# Side-chain swaps in a minibinder against DNA polymerase III subunit epsilon

The target was DNA polymerase III subunit epsilon from an Opitutae bacterium.

Target sequence: MIKTSTMMGKGLSLDFEGNLEIGIREIGLVSFSEFILVEAKEFIVTKTTDLKDIFEKDSDYQFIISHNVSIERNLIKKFLPYPICKDGSLRKWGPWLDTVTIYQKLYPNLISYDLKALVNHFLDQKLLNDLCFKFCKPEKQKYHNALFDALCSYLLVERLAKVIDLKAFLQE

Starting binder: MKKGEEDVEKEAKEVIKIFREAIEKYPYPLTQEDLIAIRAGLGAVLEAMKDSFASDEAFAKFLSLAYRALDDLLREITRKQEER

Folding the sequences together gives this model.
Amino acid sequence: MIKTSTMMGKGLSLDFEGNLEIGIREIGLVSFSEFILVEAKEFIVTKTTDLKDIFEKDSDYQFIISHNVSIERNLIKKFLPYPICKDGSLRKWGPWLDTVTIYQKLYPNLISYDLKALVNHFLDQKLLNDLCFKFCKPEKQKYHNALFDALCSYLLVERLAKVIDLKAFLQE
Amino acid sequence: MKKGEEDVEKEAKEVIKIFREAIEKYPYPLTQEDLIAIRAGLGAVLEAMKDSFASDEAFAKFLSLAYRALDDLLREITRKQEER
């Protein structure tokens, strides 16, 4: 008997724009519960931004979605090693669902596993456009903008939640 | 003569028809391991067909259509298993 993944609790889809040289420039956060979207937020990071404050509200998530998780892990390791829990304690990031790893396992032999390629092949473009119109600034409704990319990663995993056991793909 | 983009929908349907027929003859409920193995089997068949397509673009569209059709098939079959 095949179990679905709709009983996974609270999750977060996360995208950083930036690099290890200049740091995190933009943050996209999509929070959801049982794969029902709760909130979608963008943060522009400046010299005065306290990165830990950004994640305080969302510190009770049970897993994180990202596209190519190693990129986010490397930025977190350098700039933001632990989220702050509601009680002020620190905890580790993760566990993670990596859209690249999941799609490579479920759909081998695609020519590309880049975010745009996966979205073009698997998502309803109208659904994505409607969500992006609602949450993204008009000039940021495209790839390589943090909230747009986080929404794409969320949708790529959400579509699978009713058909596979996503807990099997959690990684630290 | 190699297959172009106008052929990909027909080719995807033919491949999935073969998989449907094979799965319908299988007398046991499918497990998650079975579903992963079926996807791997489709991947191998699709890779073997790569040289039949005129371009990488046609082959990419063929892969996408075939995998999406397989997802629909497997969703249908697992739904029927739960109704029993």

All structures and binding outcomes here are computed predictions that await experimental testing.

## Round 1: L35->F and D71->I

Swapping L35->F in binder helix 2 and D71->I in helix 3 ranked the design lower than the start. L35 had rested against target I2, while D71 had hydrogen-bonded to target Y107 and formed a salt bridge with target R159. The variant could not be placed reliably. Isoleucine can make neither polar bond, a plausible cost, although the two swaps were not separated.

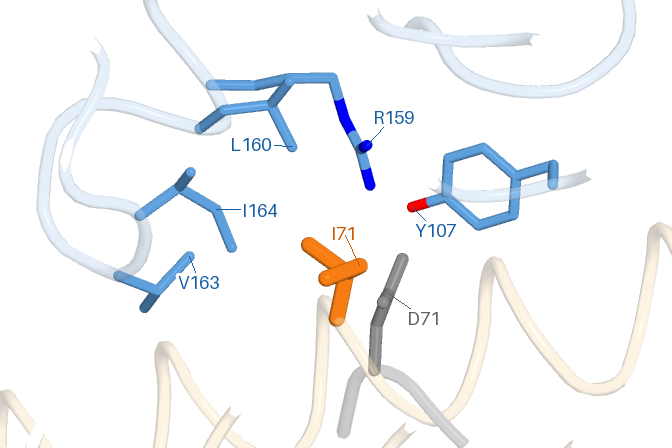
D71->I near target Y107, R159 and V163, with the old side chain in gray, the new one in orange and target residues in blue. Throughout, dashed lines are the polar contacts of just the one model drawn; the discussion ignores those that don't recur across predictions.

## Round 2: L63->F

With L63->F in helix 3, the binder was less likely to bind, by the model. Leucine had only grazed target loop residues N109, L110 and I111. The larger ring may have fitted poorly there, but no dependable bound structure was available to show it.

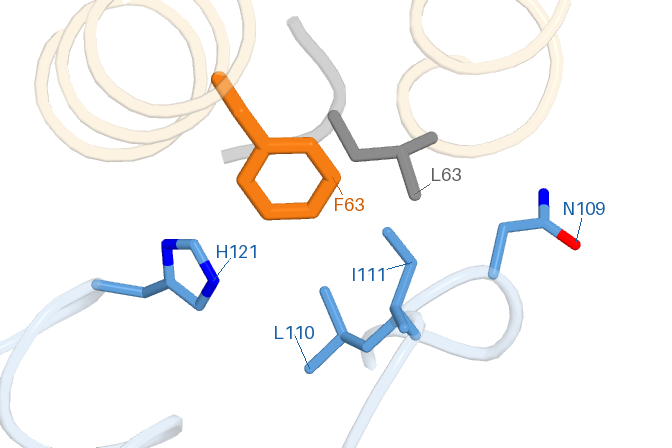
L63->F beside target N109, L110, I111 and H121.

## Round 3: L63->V

L63->V left the ranking about level, so the start remained the running best. Valine still brushed target N109 and L110 but no longer reached I111, suggesting that leucine's extra length had contributed little.

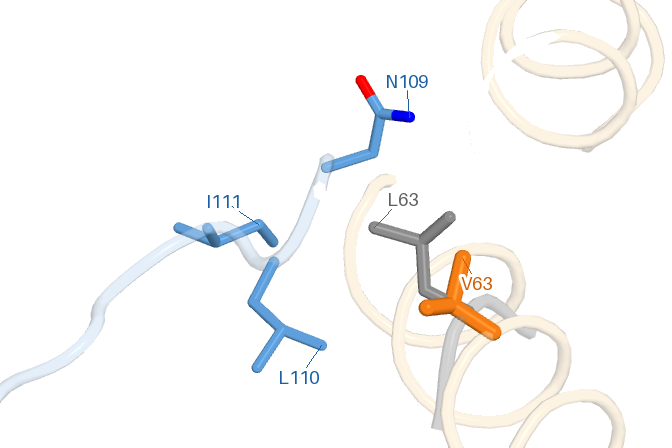
L63->V beside target N109, L110 and I111.

## Round 4: A60->Q and R79->E

The helix 3 pair A60->Q and R79->E ranked higher and became the running best. Alanine had scarcely reached target I111 and H121, whereas the longer glutamine packed against I111. Position 79 had no lasting target contact in either form, but binder R75 ceased to sit near the like-charged target R159. Better packing and reduced repulsion could both have helped, and neither swap could be credited alone.

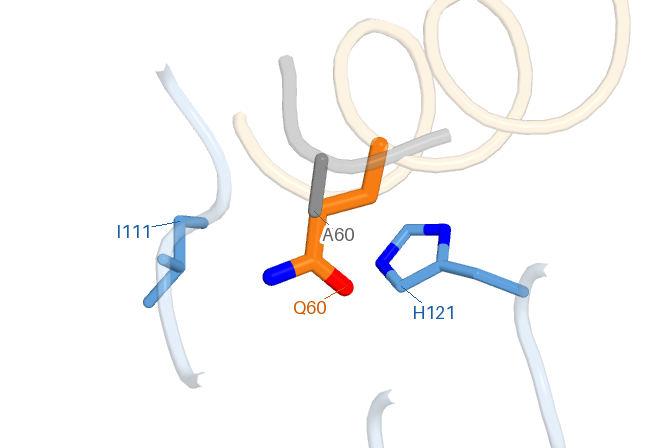
A60->Q with target I111 and H121.

## Round 5: R68->L and R75->W

Combining R68->L and R75->W in helix 3 made little difference to the ranking, and neither was kept. Leucine settled against target F122, where arginine had only skimmed H121 and F122. Position 75 exchanged packing on target V163 for packing on K162. The added hydrophobic surface brought no net predicted benefit.

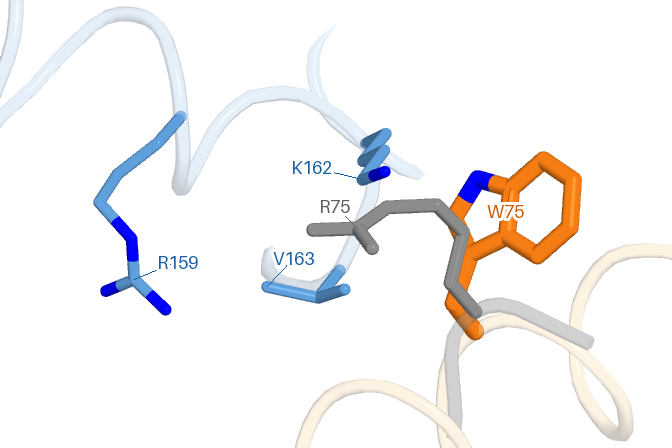
R75->W near target R159, K162 and V163.

## Round 6: Q32->N

Q32->N in helix 2 made binding more likely, by the model, and was carried forward. Glutamine had hydrogen-bonded to the backbone of target D165 at the start, but in the running best it made only glancing contact. Asparagine restored that bond and packed against D165, while binder I36 gained contacts with target K105 and F169. The shorter amide may have let this part of the helix seat more closely.

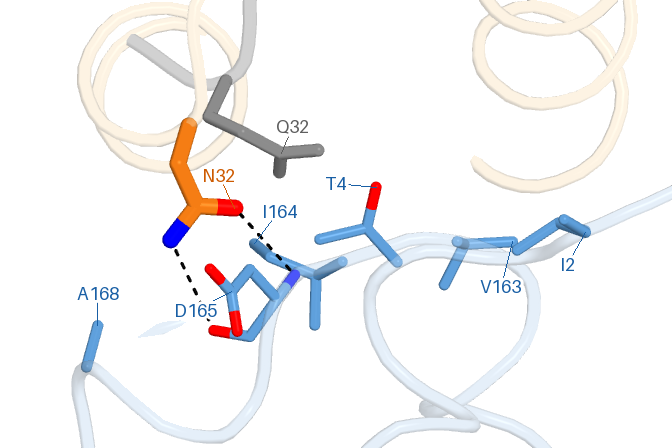
Q32->N among target I2, I164, D165 and A168.

## Round 7: G43->M and Y67->V

The design carrying G43->M in helix 2 and Y67->V in helix 3 ranked far lower. Y67 had lain against target Y107, P108, L110 and F122 and hydrogen-bonded to the P108 backbone; valine retained only the Y107 and F122 packing. M43 reached target Y107, P108 and L110, but glycine's backbone hydrogen bond to target N109 disappeared.

Binder E47, Q60 and D71 also lost contacts, although I36 and R39 gained some. Removing the aromatic ring, adding bulk at the glycine, or both apparently rearranged the interface.

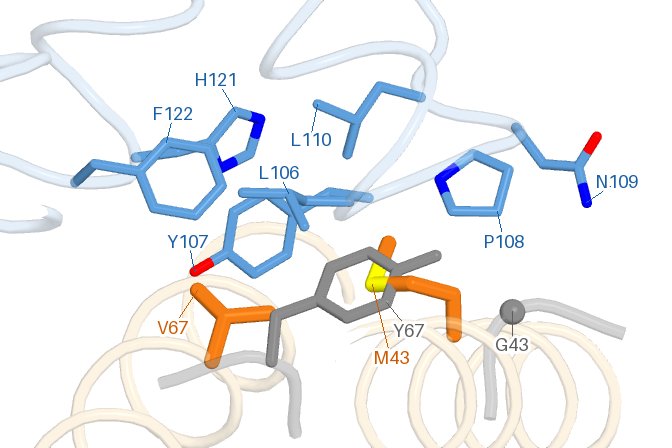
Y67->V and G43->M with target Y107, P108, N109, L110 and F122.

## Round 8: L63->Q

A higher ranking followed L63->Q, giving a new running best. Leucine, by then packed against target L110, gave way to an amide that hydrogen-bonded to the target N109 backbone. Binder R68 gained a bond to the target H121 backbone, while binder Q60 lost its bond to that of target I111. Exposed loop backbone probably suited a flexible polar partner, which leucine, valine and phenylalanine could not provide.

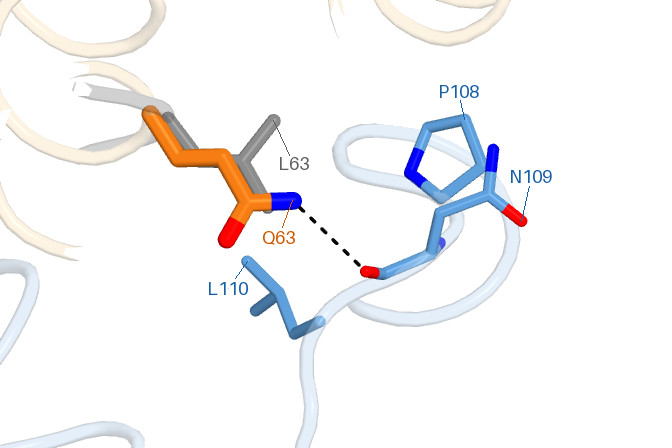
L63->Q beside target P108, N109 and L110.

## Round 9: A40->L and R68->K

Together, A40->L in helix 2 and R68->K ranked lower than the running best. Alanine had grazed target P108, and the larger leucine managed only faint contact with K105 and P108. Lysine preserved arginine's bond to the target H121 backbone, but both position 68 and binder Y67 lost their packing on target F122. That loss may have mattered, though it could not be assigned to either swap.

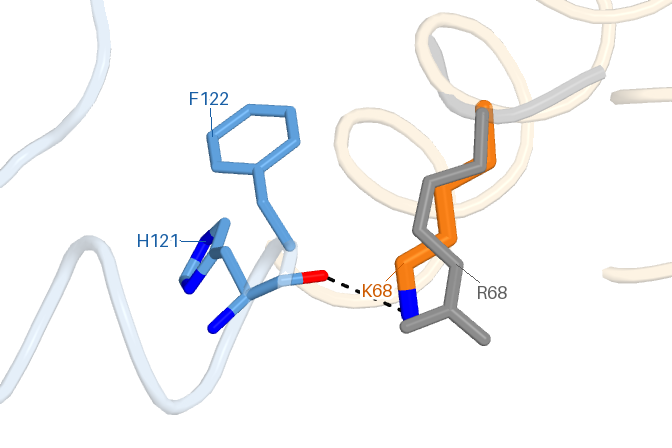
R68->K next to target H121 and F122.

## Round 10: L35->F

On its own, L35->F left the binder about as likely to bind, by the model, and was not adopted. Phenylalanine leaned on target I2 instead of I164. Binder D71 gained packing on target V163, but binder N32 lost its hold on target I164 and D165, including the backbone hydrogen bond. Gains and losses appeared to cancel.

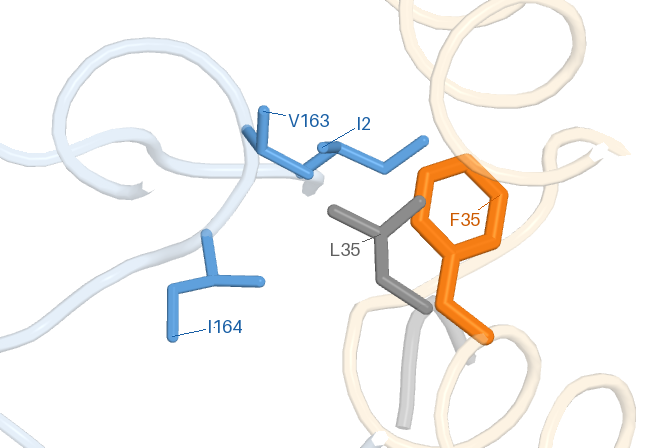
L35->F near target I2, V163 and I164.

## Round 11: N32->H and R68->F

Introducing N32->H with R68->F lowered the ranking. Histidine packed against target F169, giving up asparagine's contacts with I164 and D165, backbone bond included. Phenylalanine stayed against target F122 but could not replace arginine's bond to the H121 backbone. Binder S64 also lost its bond to that backbone, and binder I36 and E47 lost packing. The combined loss of hydrogen bonds was a likely cause.

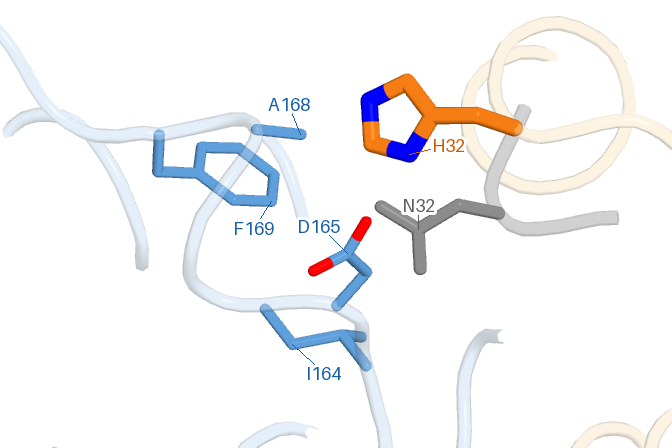
N32->H with target I164, D165, A168 and F169.

## Round 12: N32->Q and Q63->R

After N32->Q and Q63->R, the model judged binding far less likely. N32 and Q63 had bonded to the backbones of target D165 and N109, respectively, and the variant had no trustworthy placement from which to read new contacts. Reversing round 6 probably contributed, while the effect of a long, charged side chain at 63 remained unresolved.

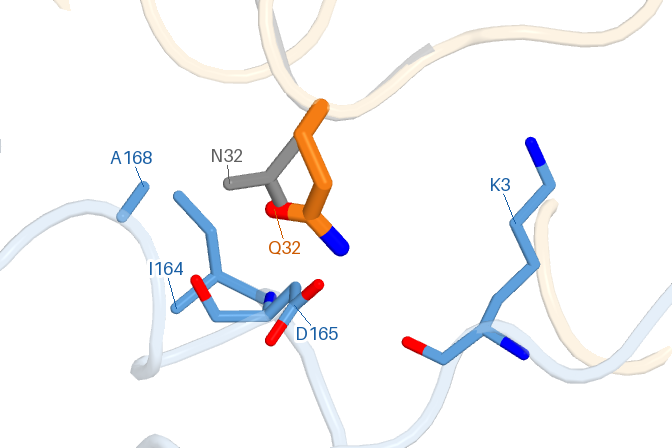
N32->Q, with the variant overlaid on the earlier design's pose, near target K3, I164, D165 and A168.

## Round 13: K10->R and R39->I

K10->R in helix 1 and R39->I in helix 2 ranked higher, and both entered the running best. Position 10 made no persistent target contact before or after. R39 had packed against target L106, and isoleucine extended this to Y107, a good chemical match for a branched hydrophobic side chain.

Binder Q63 switched its hydrogen bond from target N109 to H121, and binder R68 gained a bond to the target N120 backbone, while binder N32 and I36 shed some packing. Its location made R39->I the likelier contributor, but it was not tested alone.

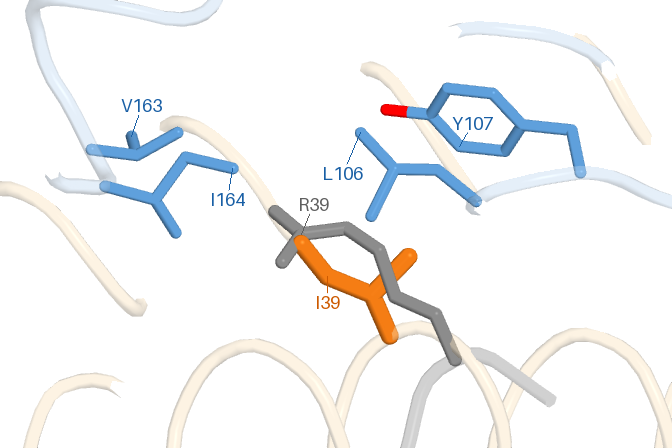
R39->I with target L106, Y107, V163 and I164.

## Round 14: R68->K

The ranking was essentially unchanged by R68->K alone, and arginine stayed. Its hydrogen bonds to the backbones of target N120, H121 and L123 were replaced by lysine packing against F122. Those bonds therefore seemed replaceable. This also cast suspicion on A40->L in round 9, although the surrounding design had since changed.

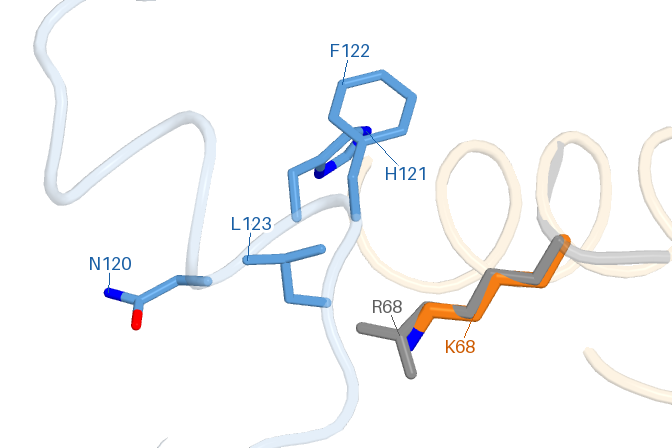
R68->K beside target N120, H121, F122 and L123.

## Round 15: I39->V

The single swap I39->V ranked far lower and was discarded. Both side chains packed against target L106 and Y107, so the contacts did not explain the drop. Valine, one carbon smaller, may have filled the space less completely.

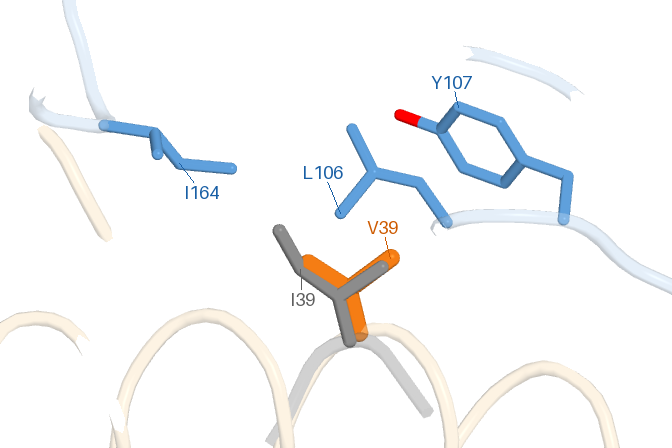
I39->V near target L106, Y107 and I164.

## The final design and what the target favored

The overall best design came from round 13 and ranked far higher than the start, with a confidently predicted interface. It carried K10->R, Q32->N, R39->I, A60->Q, L63->Q and R79->E.

Final binder: MKKGEEDVEREAKEVIKIFREAIEKYPYPLTNEDLIAIIAGLGAVLEAMKDSFASDEAFQKFQSLAYRALDDLLREITEKQEER

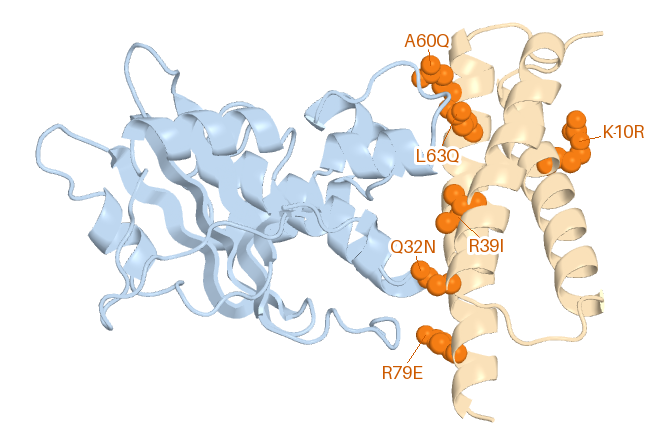
The whole final complex, with the target in pale blue, the binder in pale orange and side chains that differ from the start as orange spheres.

On binder helix 2, the predictions favored hydrophobic L35, I36 and I39 against the target patch of L106, Y107, I164 and F169, with a short amide at 32 bonding to the target D165 backbone. On helix 3, the favored design placed Q60 against target I111, polar Q63 and S64 at target H121, aromatic Y67 against target Y107 and F122, and acidic D71 opposite target R159. Binder position 68 tolerated lysine in the final design, and position 35 had earlier tolerated phenylalanine.

The predictions argued most directly against valine at 39 and phenylalanine at 63. With less certainty, because the swaps came in pairs, they also disfavored removing Y67 or D71, adding bulk at 40 or 43, and introducing histidine at 32, arginine at 63 or phenylalanine at 68. Overall, they favored closely fitted nonpolar side chains on the target's hydrophobic patch and compact hydrogen-bonding groups along its edges.